Designing a minibinder against an MPN domain protein

The target is an MPN domain-containing protein from Gammaproteobacteria.

Target sequence: MNTAISLIPASAPDAPPALTPYAQRTIRRAVNLLDKHLRQPGVIFTSAASVRDWLRLQLSPLEREVFMVLFLNNQHQLLAHETLFTGGVRHTEVHPREVLCAAMRHNAAAVVLAHNHPSGDAEPSQADRLITTRLVNTLALVDIRVLDHFVVGHRDILSFAERGWL

Starting minibinder: DSEIDALEAELARLEAEYAALAEEYDRLGGDRAPRASRDMEAYLSALYNLFRFYAGQIRDPRLKREFLRIAIELQQIRIEYLRALIAQLR

Structure prediction before any mutation:
Amino acid sequence: MNTAISLIPASAPDAPPALTPYAQRTIRRAVNLLDKHLRQPGVIFTSAASVRDWLRLQLSPLEREVFMVLFLNNQHQLLAHETLFTGGVRHTEVHPREVLCAAMRHNAAAVVLAHNHPSGDAEPSQADRLITTRLVNTLALVDIRVLDHFVVGHRDILSFAERGWL
Amino acid sequence: DSEIDALEAELARLEAEYAALAEEYDRLGGDRAPRASRDMEAYLSALYNLFRFYAGQIRDPRLKREFLRIAIELQQIRIEYLRALIAQLR
């Protein structure tokens, strides 16, 4: 008997295959180890694809909006990441002052901005565009570059830089 | 390290198996699969790609073995998932 150890038999013809508890534990272990590894000194994001893959893991499964900032040094090594906003029935604004303070605490030379849309659509709102411009202007005053802003949907990830907005 | 070589060989074998399945999946019209199935496949692929990338950079043999073992498990999950998607398309 060849029993798939990662999948539970589908309950309907068009239902996505379900993962076993074994597969879910493997994925959780993998995500945790990766997060721990990325926090080690000297580990860097060496490509935009790696950043997109990381953001997909962190943000795509979330049911609520979060606003995350990656703090980088001049060599684009990850110094830290913080979730500065968690949406819900209460709204919380992203404040440039908070982002600036966090960037200074981490001694960042650059940042990458990211947030998710639980609806699955990666197109930024007007508010997303306005806060991006404000953060670019605020951080530029202290010589901190905003390298990109990613909007994470279910599958699609939109980059402000690729769109020419940065 | 002979264990690292064995793990890398197994991973290469699994990568070849996955590539063959991906080609079959594409031939069967996999881009028309349900969004939830495509989303999960993209998530699993992102996780695997990151592990594969960092396993190649890690110099500490203990950590490298751990990353490679997990990459193998992740690739096996991806293979099983893609086989299930192929079965749904037939």
């Amino acid at each position: 008997m060849n029993t798939a150890i990662s999948l539970i038999p589908a309950s309907a013809p068009d239902a996505p295959p379900a993962l076993t508890p074994y597969a879910q534990r493997t994925i959780r272990r993998a995500v945790n180890l990766l997060d721990k590894h990325l926090r080690q000194p000297g580990v860097i994001f060496t490509s935009a694809a790696s950043v997109r893959d990381w953001l997909r893991l962190q943000l795509s499964p979330l049911e609520r909006e979060v606003f995350m900032v990656l703090f980088l040094n001049n060599q684009h090594q990850l110094l830290a990441h913080e979730t500065l906003f968690t949406g819900g029935v209460r709204h919380t604004e992203v404040h440039p002052r908070e982002v600036l303070c966090a960037a200074m605490r981490h001694n960042a030379a650059a940042v990458v901005l990211a947030h998710n849309h639980p609806s699955g659509d990666a197109e930024p709102s007007q508010a997303d565009r306005l806060i991006t411009t404000r953060l670019v202007n605020t951080l530029a005053l202290v010589d901190i570059r905003v390298l990109d802003h990613f909007v994470v949907g279910h599958r699609d990830i939109l980059s402000f830089a690729e769109r020419g907005w940065l | 390290d002979s264990e690292i070589d064995a793990l890398e060989a197994e991973l290469a074998r699994l990568e070849a198996e996955y590539a063959a399945l991906a080609e079959e999946y594409d031939r069967l019209g996999g881009d028309r699969a349900p969004r939830a199935s495509r989303d999960m496949e993209a998530y699993l692929s992102a996780l695997y790609n990151l592990f594969r990338f960092y396993a190649g950079q890690i110099r500490d043999p203990r950590l490298k073995r751990e990353f490679l073992r997990i990459a193998i498990e992740l690739q096996q999950i991806r293979i099983e998932y893609l086989r299930a998607l192929i079965a749904q398309l037939r």

Every structure and outcome here is a computed prediction, and none has been checked by experiment.

1. What happens when the binder takes the swaps L50I and F67M? The variant comes out behind the starting design in the prediction. Binder Leu50, in helix 2, nestles among the target's Leu34, Ser50, Asp53, Trp54 and Leu57, and isoleucine keeps all but Leu57. In helix 3, binder Phe67 rests against target Leu33 and His37, whereas methionine only grazes Leu33. Either loss of packing could be responsible.

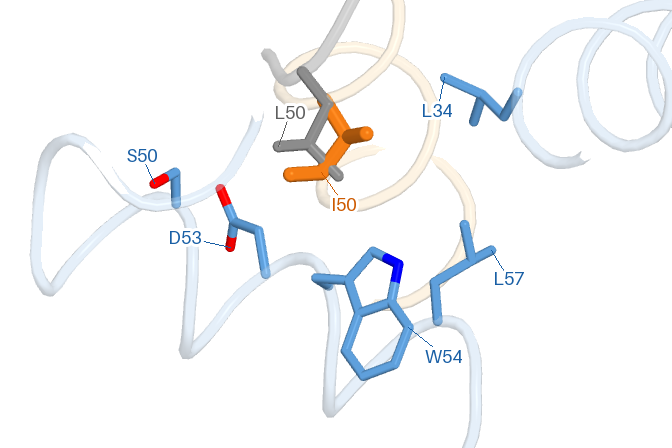
L50I beside target Leu34, Ser50, Asp53, Trp54 and Leu57, with the old side chain gray, the new one orange and target residues blue. Each close-up shows one of several predicted models, with close polar atoms joined by dashes; the description keeps to bonds found in a majority of the models.

2. How does A46S fare on its own? Predicted affinity is higher, and this variant becomes the current lead. Binder Ala46, in helix 2, simply lies against target Asp53. Serine keeps that contact and adds hydrogen bonds to target Asp53 and Arg56. The gain probably comes from a hydroxyl that serves these charged neighbors while adding very little bulk.

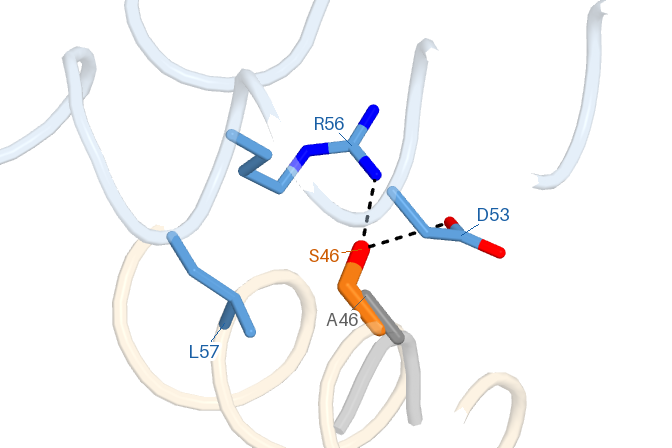
A46S with target Asp53, Arg56 and Leu57.

3. What do I77T and E80A do in helix 3? The prediction is essentially unchanged, so the current lead stays. At binder position 77, threonine gives up isoleucine's contacts with target Ala23 and Thr26 but hydrogen-bonds to target Ser6. Alanine at 80 loses glutamate's hydrogen bonds to that same serine and touches target Thr3 and Leu7. One polar link may be standing in for another.

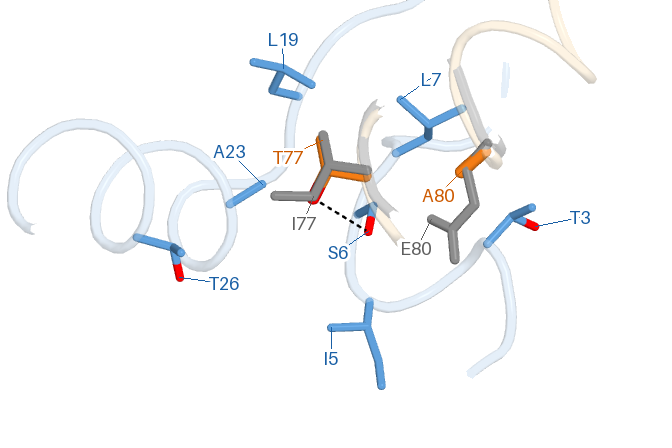
E80A and I77T near target Thr3, Ser6, Leu7, Ala23 and Thr26.

4. Do S37N and A84I make a difference? The variant comes out level with the current lead in the prediction, and neither swap is kept. Binder position 37 only skims the target loop around Pro16 and Pro17, whether it holds serine or asparagine. Isoleucine at 84 meets target Pro17 just as alanine does, so the larger side chains appear to find little extra to hold.

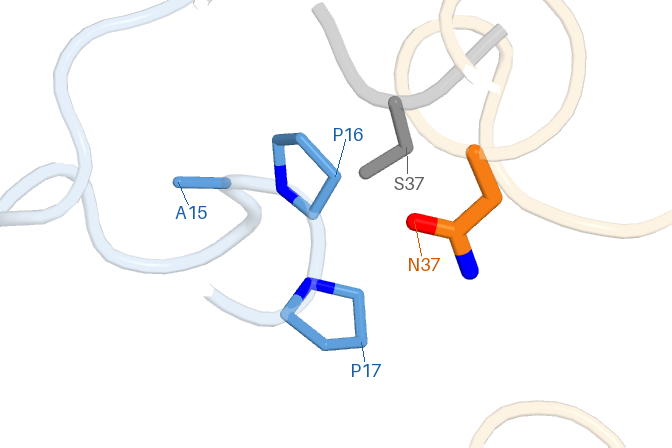
S37N alongside target Ala15, Pro16 and Pro17.

5. Where do D39N and L47I leave the design? Predicted affinity is about the same, and the current lead stands. Binder position 39 touches target His154 with or without its negative charge. Binder Leu47 reaches target Ile27, Ala30, Val31 and Leu57, while isoleucine retains only Ile27 and Leu57. This hydrophobic patch seems to tolerate some change of shape.

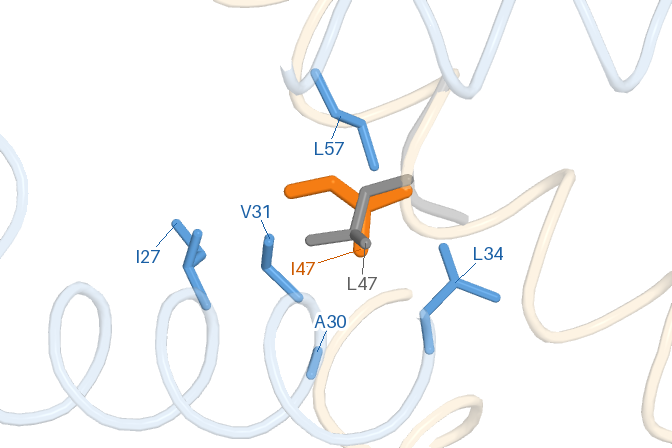
L47I among target Ile27, Ala30, Val31, Leu34 and Leu57.

6. What comes of combining L50G with Y81E? The variant falls far behind in the prediction. Glycine leaves the space around binder position 50 empty, with only faint contact to target Asp53 and Leu57. Binder Tyr81, in helix 3, leans on target Pro17, but glutamate finds no lasting partner. The binder also shifts on the target, and its Ser46 loses hold of target Asp53. Removing two nonpolar supports at once plausibly unseats it.

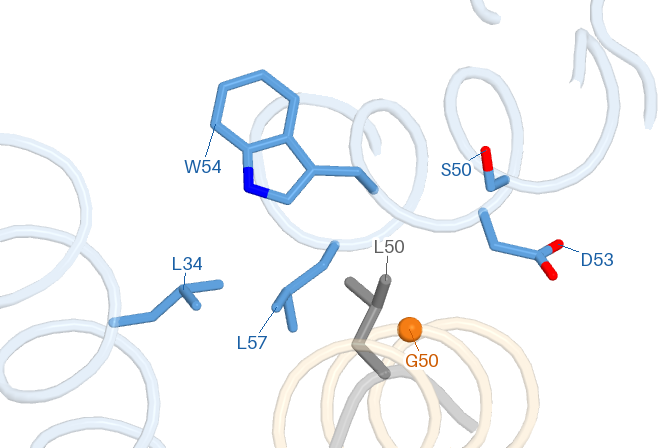
L50G with target Leu34, Ser50, Asp53, Trp54 and Leu57.

7. And if the swaps are D39T and Y81F? This variant comes out ahead in the prediction and takes over as the current lead. Phenylalanine at binder position 81 extends tyrosine's contact with target Pro17 to Pro16 and Leu19, a nonpolar stretch that should suit a ring without a hydroxyl. Threonine at 39 touches target His154 more lightly than aspartate does. The wider packing is an appealing explanation, but the swaps arrive together and neither can claim the credit.

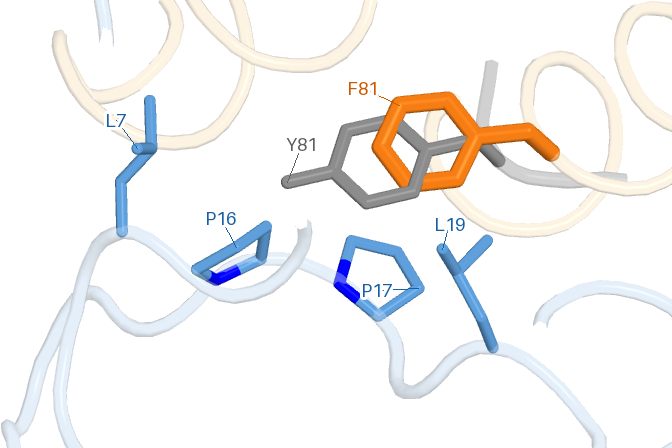
Y81F next to target Leu7, Pro16, Pro17 and Leu19.

8. What is the effect of P34R with Q57L? Predicted affinity hardly moves, and both swaps are set aside. Arginine at binder loop position 34 keeps proline's contact with target Asp14 and adds a salt bridge, while binder Arg35 loses a hydrogen bond to target His154. Binder Gln57 just brushes target Ile44 and Thr46, and leucine makes no stable contact. The new charge pair may simply offset the losses.

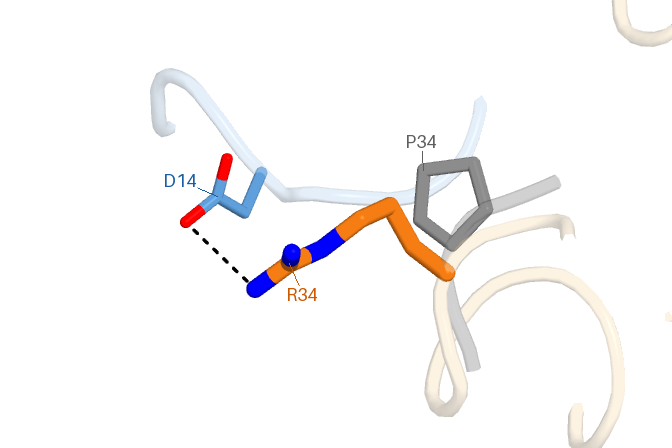
P34R and target Asp14.

9. How does the interface respond to L50Y alone? Predicted affinity is much lower. Tyrosine at binder position 50 keeps most of leucine's neighbors, trading target Leu57 for Leu38. Elsewhere, binder Tyr54 loses its hydrogen bond to the backbone of target Ile44, and binder Arg35 its bond to His154. The ring is probably too large for this site and disturbs the surrounding fit.

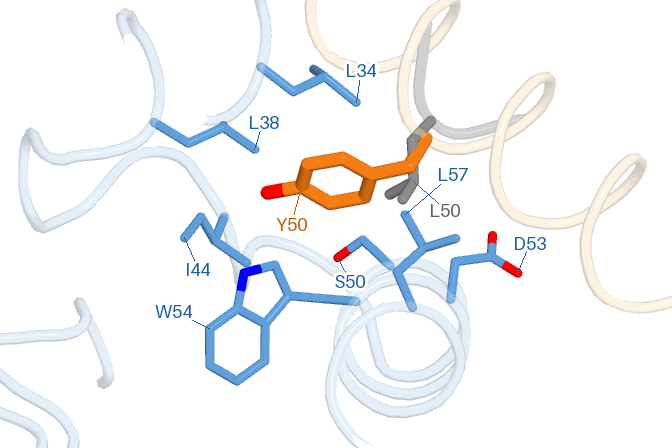
L50Y amid target Leu34, Leu38, Ile44, Ser50, Asp53, Trp54 and Leu57.

10. Do R35H and F67Y change the picture? The prediction shows a tie, so the current lead is retained. Binder Arg35 hydrogen-bonds to target His154 and the backbone of Ser119, whereas histidine bonds to His154 and Arg155. Tyrosine at binder position 67 gains a hydrogen bond to target His37 but gives up phenylalanine's contact with Leu33. Both look like even exchanges.

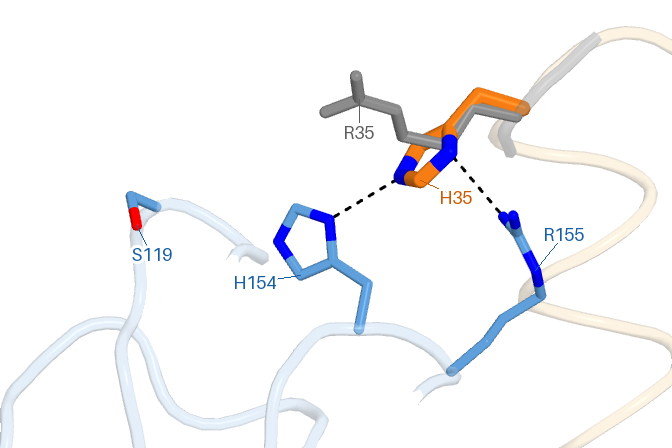
R35H with target Ser119, His154 and Arg155.

11. What about R38D together with F53T? Predicted affinity is higher, making this variant the current lead. Binder Arg38, in helix 2, puts a positive charge beside target Arg155. Aspartate replaces that likely repulsion with a salt bridge and hydrogen-bonds to target His154, and binder Glu41 now pairs with Arg155 too. Threonine at 53 largely gives up phenylalanine's contact with target Ser50. The charge reversal is the likelier cause, though it is never tested alone.

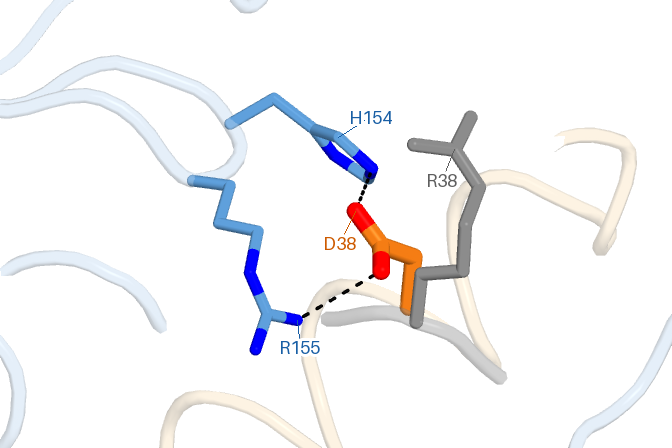
R38D beside target His154 and Arg155.

12. How does L50G do when its partner is F81M? The prediction puts it far behind the current lead. Glycine at binder position 50 again gives up leucine's packing, keeping only a trace of contact with target Leu34 and Asp53. Methionine at 81 leaves target Pro16 and Pro17 and just grazes Leu19. As in the earlier glycine variant, both sites lose packing, so their shares of the drop cannot be separated.

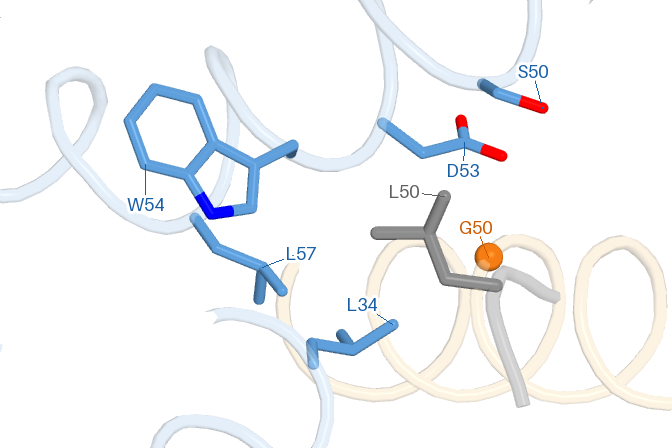
L50G surrounded by target Leu34, Ser50, Asp53, Trp54 and Leu57.

13. Does the single swap E73D matter? Predicted affinity holds steady, and the current lead keeps its glutamate. Binder Glu73, in helix 3, hydrogen-bonds to target Tyr22 and Thr26 and forms a salt bridge with Arg29. The shorter aspartate loses these links and scarcely reaches Tyr22 and Thr26. They may be worth less than they look, as is common where water competes for polar groups.

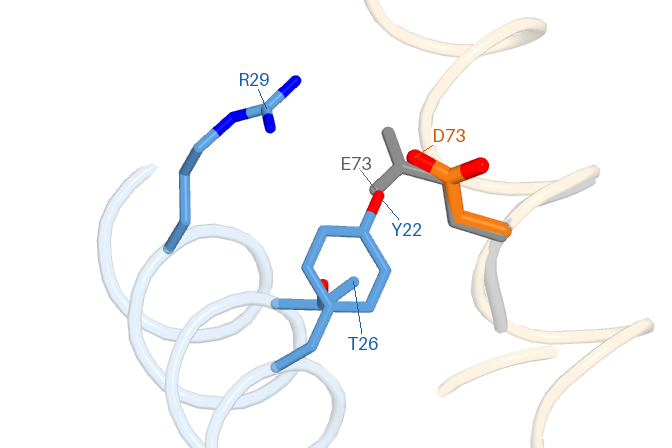
E73D near target Tyr22, Thr26 and Arg29.

14. What follows from Y43K and F51M? The variant comes out behind in the prediction. Binder Tyr43 lies against target Leu57 and Pro61, while lysine makes only glancing contact and brings a positive charge near target Arg56. Binder Phe51 covers target Ala30, Leu33 and Leu34, but methionine keeps just Ala30. Broad rings probably suit these nonpolar surfaces better than flexible chains, although either swap could dominate.

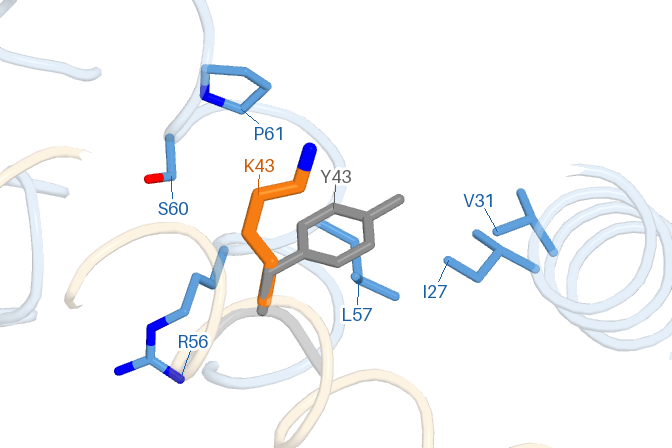
Y43K with target Arg56, Leu57, Ser60 and Pro61.

15. How do A36T and E73Y perform as a pair? Predicted affinity is lower. Threonine at binder position 36 loses alanine's contact with target Pro16, and the salt bridge from binder Asp38 to target Arg155 disappears. Tyrosine at 73 touches target Thr26 without glutamate's polar links. Since aspartate sheds those links at no clear cost, tyrosine's bulk or the disturbance near position 36 is a more plausible cause.

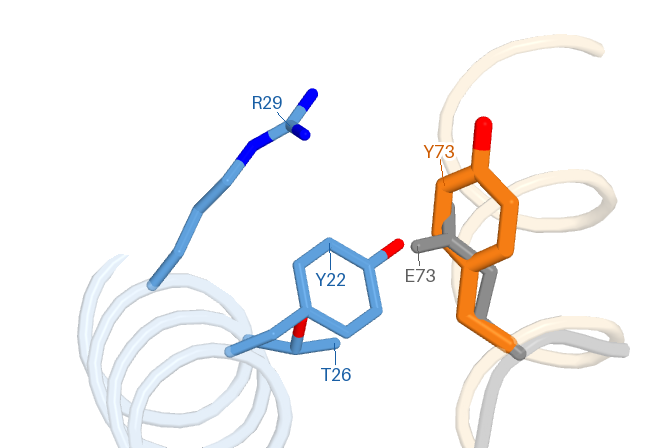
E73Y alongside target Tyr22, Thr26 and Arg29.

16. What is the result of Y54P with I70V? In the prediction, the variant comes out behind the current lead. Binder Tyr54 sits against target Leu34, His37 and Leu38 and hydrogen-bonds to the backbone of Ile44. Proline loses all of this, touches only target Val43, and may also strain helix 2. Valine at binder position 70 meets target Ala30 as isoleucine does, so suspicion falls mainly on the proline.

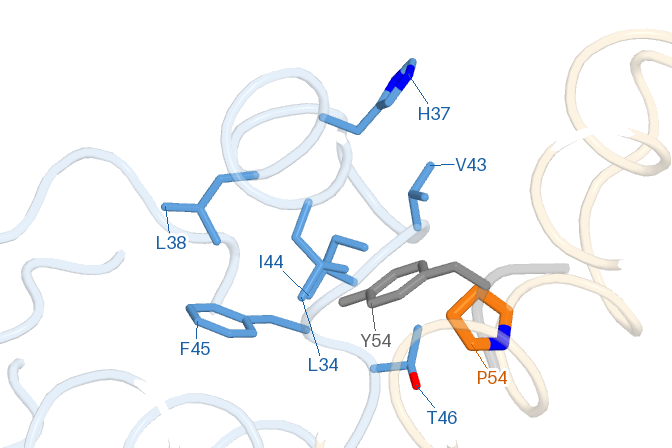
Y54P among target Leu34, His37, Leu38, Val43 and Ile44.

The best design overall is variant 11, which carries R38D, D39T, A46S, F53T and Y81F. It comes out far ahead of the starting design in the prediction, with a confidently modelled interface.

Final minibinder: DSEIDALEAELARLEAEYAALAEEYDRLGGDRAPRASDTMEAYLSSLYNLFRTYAGQIRDPRLKREFLRIAIELQQIRIEFLRALIAQLR

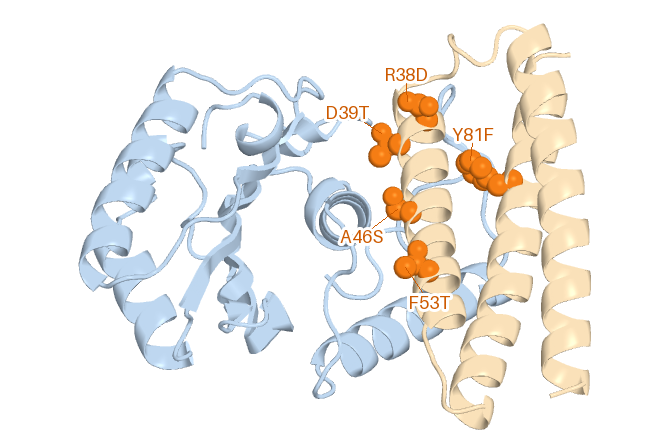
The whole final complex, with the target pale blue, the binder pale orange and the side chains that differ from the start shown as orange spheres.

The predictions favor a closely fitted hydrophobic center on binder helix 2. Leucine is the preferred residue at position 50, facing target Leu34, Trp54 and Leu57, while position 47 accepts leucine or isoleucine. Around them, the favored designs keep aromatic rings at binder positions 43, 51, 54 and 67, with Tyr54 also bonding to the target backbone. Binder Phe81 adds a nonpolar contact with the target's Pro16 and Pro17.

At the polar edges, the predictions favor serine at binder position 46, facing target Asp53 and Arg56, and probably an acid at 38, facing target His154 and Arg155. Binder positions 34, 35, 37, 57, 77, 80 and 84 look more forgiving, and 73 takes either acid. The clearest thing to avoid is tyrosine at binder position 50. Paired swaps also argue against glycine there, proline at 54, flexible or charged replacements for the contacting rings, and a positive charge beside target Arg155.